User: The target is a Streptomyces DSBA oxidoreductase: MNDAAASGPSIPVSPVRPVLDVWCDLQCPDCATALTDVRALRERFEDRLEIRLRHFPLAKHKHAYAAAQAAEEAAEQGQGWAYVEAVLARTDELGKRGEQALVDIAAELGLDAEEVDTALVDGRHLLVVDADQAEGKAIRVTGTPTYEIGGERLDGGKSQDGLRARIEEIVERLLAEQDAAAG
The starting design is a 90-residue minibinder: MKRKFLKLKKGEPLTVEQVIKELNKIKSLEELEEFLEELKEYAGEENIKVQSGGDQAVIRLDLPEEGAAVVIVLRVKEGYLHVFYHTKEI
Where do the two meet?

Reply: The binder's fourth strand pairs with the target's N-terminal stretch, around A6 to I11. The binder's sheet also covers a target helix running from R124 through E135 and reaches charged residues on the target's strands, including D21, R52, R54 and E148. None of these binders has been made or assayed, so all structures and binding effects here are predictions.

User: Does the K27V variant bind the target more tightly than the starting design?

Reply: No, predicted binding is essentially unchanged. K27 sits in a binder loop and only grazes the target's I11. Valine brushes the target's I11 and P12, while binder V73 loses its packing against target A131. Neither side chain seems engaged enough to matter, and the starting design remains the running best.

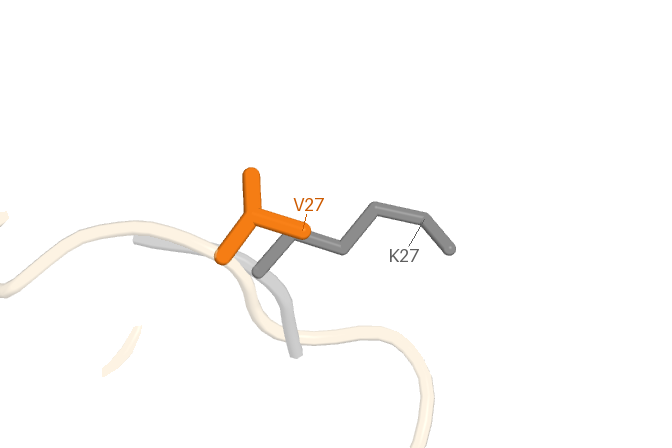
K27V, with the old side chain in gray and the new in orange; target residues, blue in close-ups, are too distant to be drawn here. Throughout, dashed lines are the polar contacts of just the one model drawn; the text counts only contacts that most of the models share.

User: Tell me whether K88Q improves affinity.

Reply: Yes, predicted affinity improves. K88, on the binder's fourth strand, forms a salt bridge with target D130, whereas glutamine makes only glancing contact with target N2. Elsewhere, binder E78 and Y85 gain packing against target P18 and S7, respectively, and binder T87 loses a backbone hydrogen bond to target A4. These mixed changes do not clearly explain the gain. K88Q is carried forward.

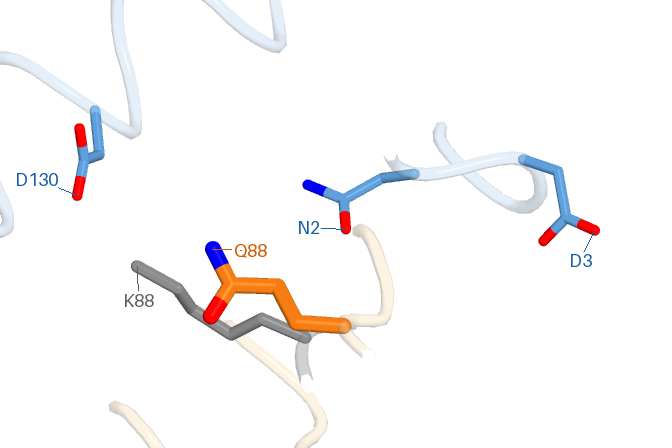
K88Q beside the target's N2, D3 and D130.

User: Evaluate V58I against the running best.

Reply: It probably matches it. V58, on the binder's second strand, rests against L127, V128 and A131 of the target helix. Isoleucine keeps the first two but loses A131, and binder Q51 gives up hydrogen bonds to the target backbone. The extra carbon appears to buy nothing, so valine stays.

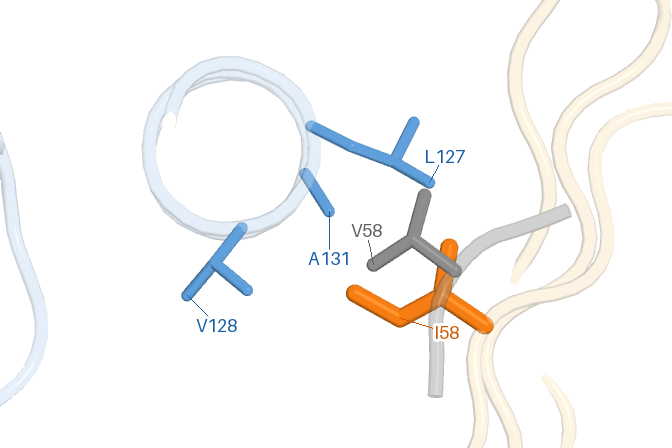
V58I with the target's L127, V128 and A131.

User: Is K77I a favourable change for binding?

Reply: No, it is predicted to be strongly unfavourable. K77, on the binder's third strand, lies against target V19 and forms salt bridges with target D21 and E148. With isoleucine, the binder cannot be placed reliably on the target. A short, uncharged side chain presumably leaves those two acids without a partner. Lysine is kept.

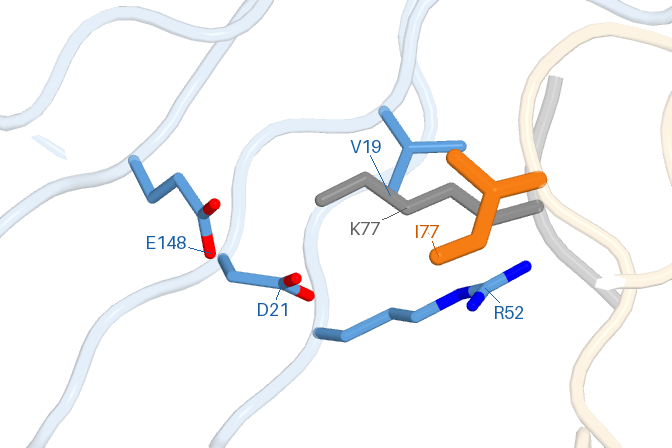
K77I among the target's V19, D21, R52 and E148.

User: Does G53K enhance binding?

Reply: No, computed binding is about the same. G53, on the binder's first strand, hardly reaches the target's E72 and V128. Lysine forms a salt bridge with that E72, but binder K49 and Q51 lose contacts around the start of the target helix. The gain and losses may cancel, and the mutation is not kept.

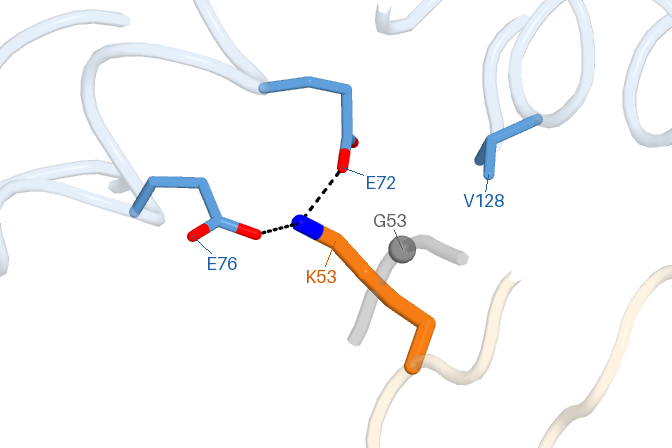
G53K near the target's E72, E76 and V128.

User: What outcome would you anticipate for K77M?

Reply: A large predicted decline. No dependable bound arrangement emerges for this design. Methionine resembles lysine in length and flexibility and could in principle lie against target V19, but it cannot form salt bridges with target D21 and E148. Together with K77I, this suggests that the positive charge is what matters at this third-strand position. K77 stays.

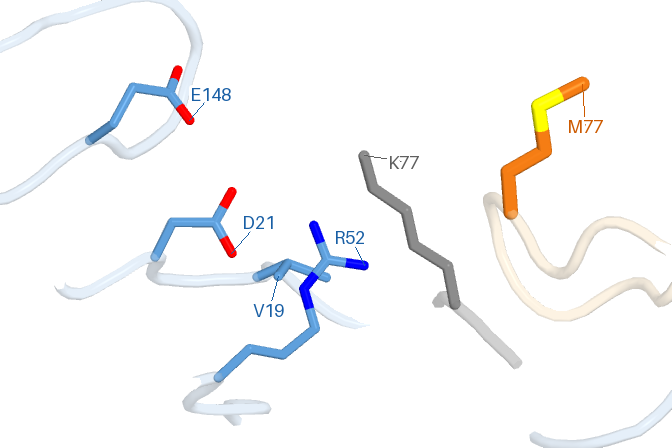
K77M among the target's V19, D21, R52 and E148.

User: Does the H86F variant bind more tightly than the running best?

Reply: Yes, it is predicted to bind much more tightly. H86, on the binder's fourth strand, contacts the target's A5 and A134. Phenylalanine keeps both and extends to target D130 and A131. Binder V71 also gains packing against target L127, and binder Q51 rearranges its contacts. The small alanines probably offer a shallow, nonpolar surface that suits a larger, more hydrophobic ring. The running best is now K88Q+H86F.

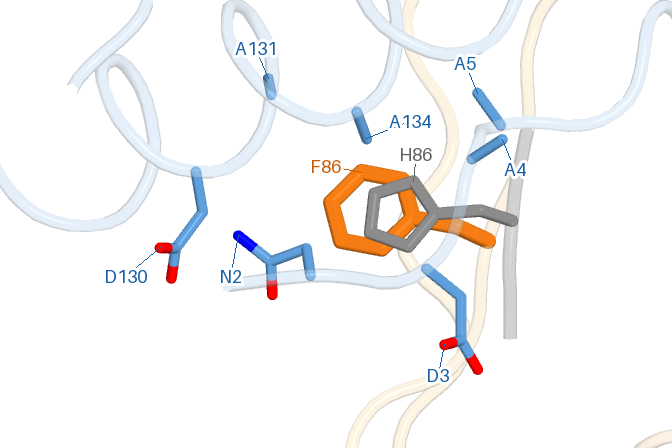
H86F with target residues including A5, D130, A131 and A134.

User: Does H82K improve affinity?

Reply: No, modelled affinity is steady. H82, on the binder's fourth strand, hydrogen-bonds to target S10, while lysine only skims target P9 and S10. That hydrogen bond therefore seems to contribute little. Histidine remains.

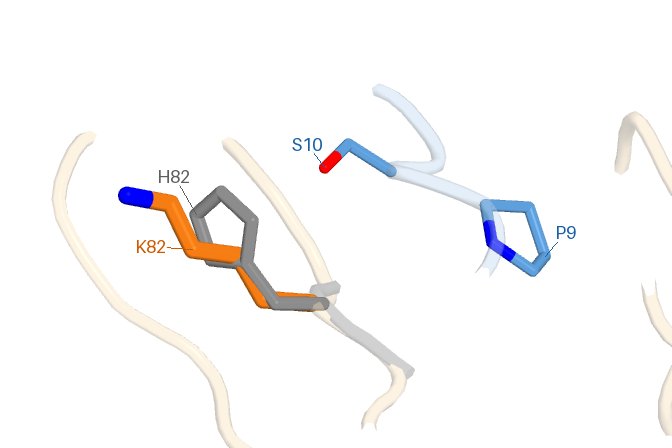
H82K beside the target's P9 and S10.

User: How does Q56E compare with the running best?

Reply: It probably outperforms it. Q56, on the binder's second strand, has only marginal contact with target V128 and D132. Glutamate instead lies against target R52 and forms salt bridges with both R52 and its neighbour R54. An acid plausibly suits this pair of arginines, giving a nearly idle position something to hold. Q56E joins the running best.

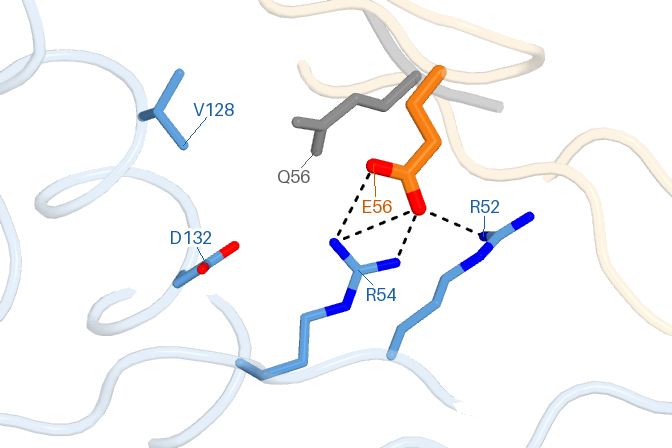
Q56E with the target's R52, R54, V128 and D132.

User: Would you call Q51N favourable?

Reply: It is predicted to be neutral, neither helpful nor harmful. Q51, on the binder's first strand, hydrogen-bonds to the backbone of target R124 and V128 and touches target L127 and V128. The shorter asparagine retains only packing against V128. Those hydrogen bonds appear dispensable, but with nothing gained, glutamine stays.

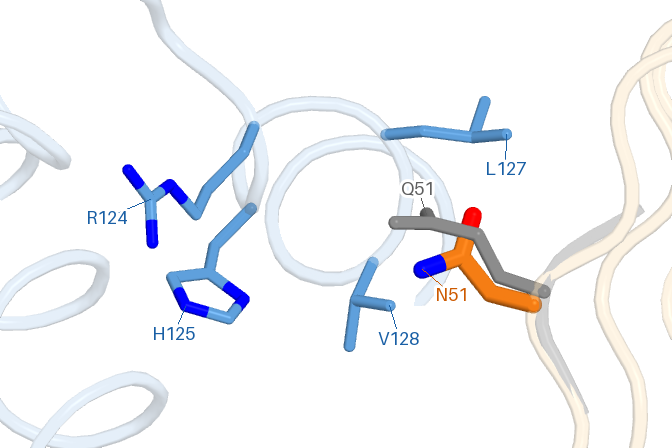
Q51N near the target's R124, H125, L127 and V128.

User: Does K49L enhance binding to the target?

Reply: No, binding is expected to be unaltered. At this position on the binder's first strand, lysine and leucine both lean on target L127. The hydrocarbon part of lysine probably already provides what leucine offers, and the mutation is left out.

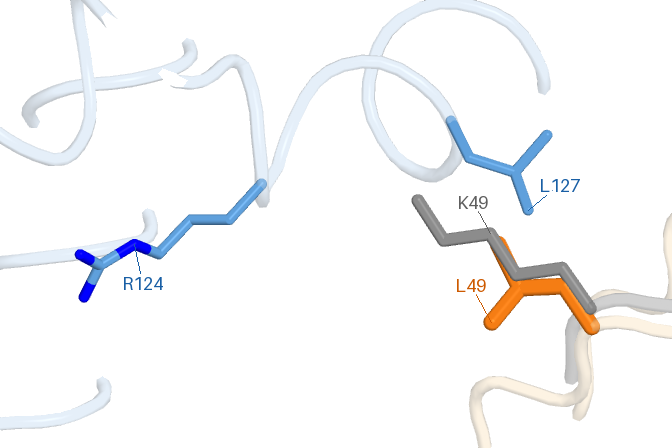
K49L beside the target's R124 and L127.

User: What would you expect from F84S?

Reply: An improvement in predicted binding. In the running best, F84 on the binder's fourth strand lies against target E135. Serine hydrogen-bonds to that glutamate, and binder V73 and R75 gain packing against it too. A small hydroxyl likely suits the carboxylate better than a nonpolar ring does, and may let its neighbours move closer. The running best becomes K88Q+H86F+Q56E+F84S.

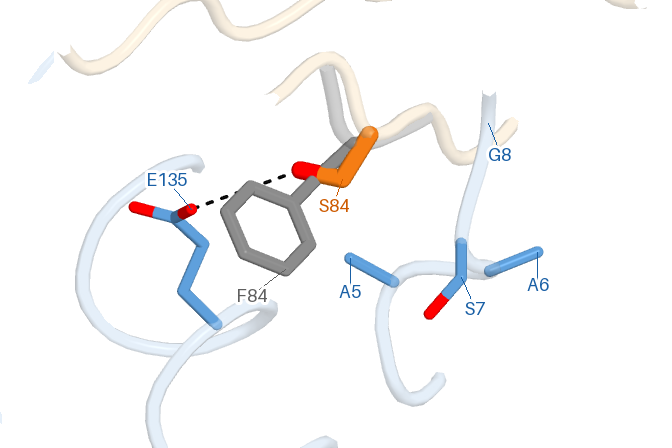
F84S with the target's A5, A6, S7, G8 and E135.

User: Does the design with Y85I bind more tightly?

Reply: No, predicted binding is far weaker. Y85, on the binder's fourth strand, pairs its backbone with target A6 and covers target A6 and G8. The isoleucine design yields no trustworthy model of the complex. Isoleucine generally suits strands, so the likelier cause is losing the broad ring over these small target residues. Tyrosine is retained.

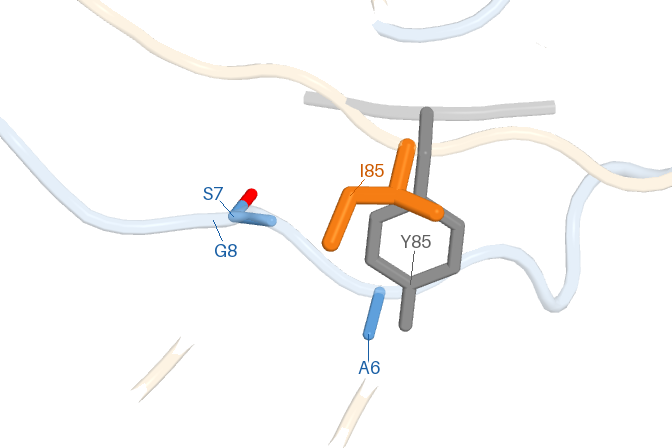
Y85I alongside the target's A6, S7 and G8.

User: Tell me whether E56M improves affinity.

Reply: No, computed affinity holds steady. Methionine gives up this second-strand position's salt bridges with target R52 and R54 and settles against target V128, while binder Q51 gains contacts with target G123, R124 and H125. Glutamate's advantage over glutamine thus need not depend on charge alone: nonpolar packing may serve about as well as the salt bridges. E56 is kept.

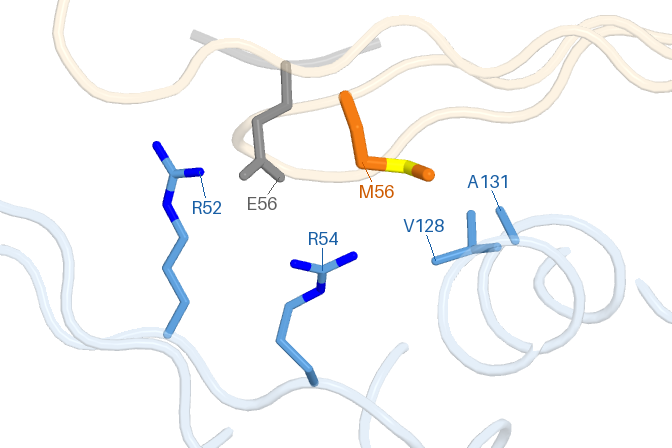
E56M with the target's R52, R54, V128 and A131.

User: Evaluate the effect of Y85V.

Reply: It probably underperforms the running best by a wide margin. The binder's placement becomes uncertain, so no new contacts can be described. Valine, like isoleucine, could still offer a backbone hydrogen bond to target A6, but neither has a flat ring to spread over target A6 and G8. Both results point to the tyrosine side chain, which stays.

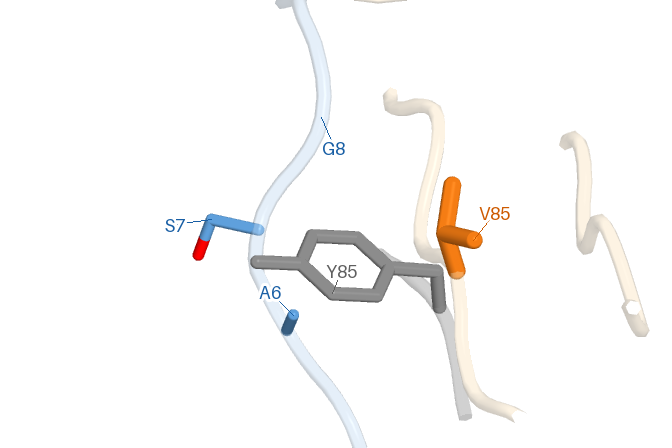
Y85V alongside the target's A6, S7 and G8.

User: Is V71P a favourable mutation?

Reply: No, the prediction is highly unfavourable. V71, on the binder's third strand, touches target L127, whereas proline makes no lasting target contact. Binder K49 also loses target L127, and binder E56 loses target R52, although binder D55 picks up contacts with the target's arginines. Proline lacks a backbone amide hydrogen and probably distorts the sheet, which would explain such scattered changes. Valine remains.

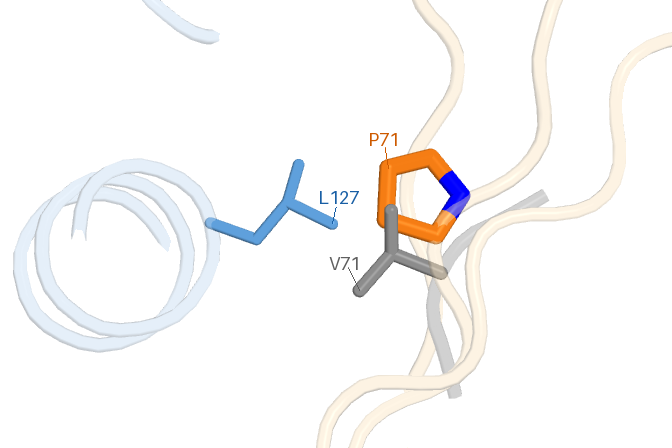
V71P next to the target's L127.

User: Does the L32M variant enhance binding?

Reply: No, modelled binding hardly changes. L32, in the binder's second helix, sits against target I11, and methionine does the same, with binder V83 gaining a contact to target G8. Either hydrophobic side chain seems adequate, so leucine stays.

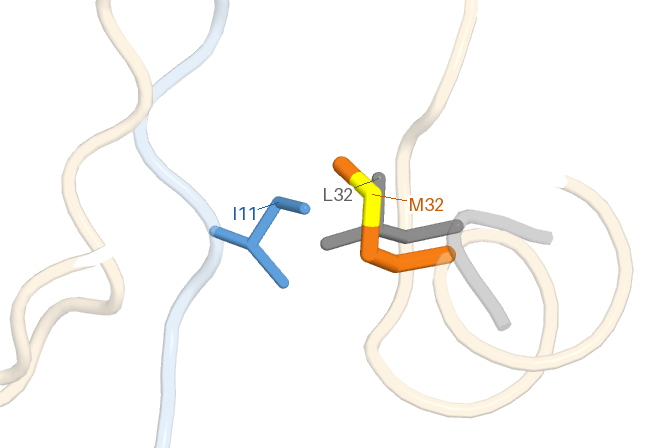
L32M next to the target's I11.

User: What outcome do you anticipate for S28V?

Reply: A steep decline in predicted binding. In this binder loop, serine and valine alike scarcely reach target I11. Farther away, binder E56 loses its salt bridge with target R52 and approaches target D132, while binder R75 nears target R52, bringing like charges together. The local contacts do not explain this. Serine may cap the start of the binder's second helix, which valine could not do, but that is conjecture. S28 is kept.

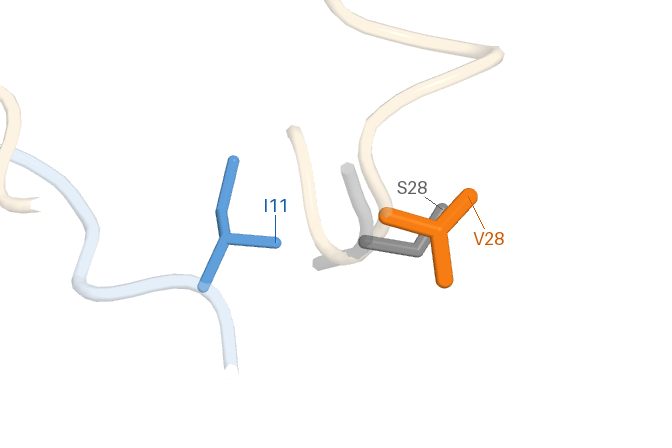
S28V near the target's I11.

User: Which design ranks best overall?

Reply: The one carrying K88Q+H86F+Q56E+F84S. It is predicted to bind far better than the starting design, and its interface is modelled with confidence.
Its sequence is: MKRKFLKLKKGEPLTVEQVIKELNKIKSLEELEEFLEELKEYAGEENIKVQSGGDEAVIRLDLPEEGAAVVIVLRVKEGYLHVSYFTQEI

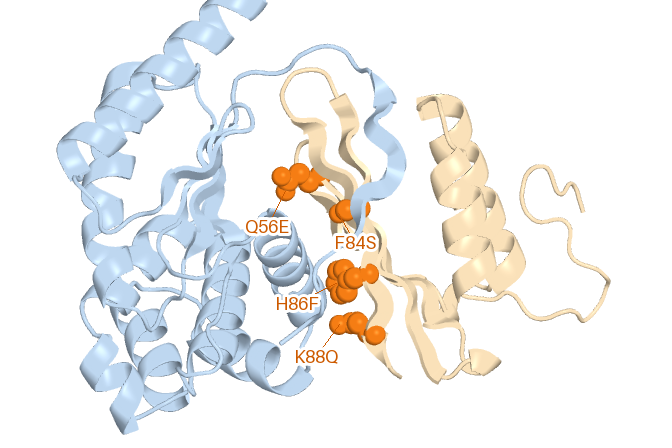
The whole final complex, with the target in pale blue, the binder in pale orange and side chains that differ from the start as orange spheres.

User: What does this target want from a binder?

Reply: The predictions favour an edge strand that pairs with the target's N-terminal stretch through the backbones of binder G79, L81, V83 and Y85, with the tyrosine ring covering target A6 and G8. They also favour lysine at binder position 77, facing target D21 and E148.

Along the target helix, the preferred chemistry is local. Binder position 86 does best with phenylalanine over the target's alanines, while position 84 does better with serine beside target E135, which binder R75 also engages. Glutamine is preferred to lysine at binder position 88, and in the final model it hydrogen-bonds to target N2 and D130. Binder position 56 accepts either glutamate reaching target R52 and R54 or methionine against target V128. Binder V58 and V71 supply nonpolar contact with target L127.

The predictions argue against replacing binder K77 with a hydrophobic residue, swapping binder Y85 for a branched aliphatic one, or putting proline at binder position 71 or valine at 28. Binder positions 27, 32, 49, 51, 53, 58 and 82 tolerate the substitutions described without benefit, so an added contact, even a salt bridge, does not by itself mean stronger predicted binding.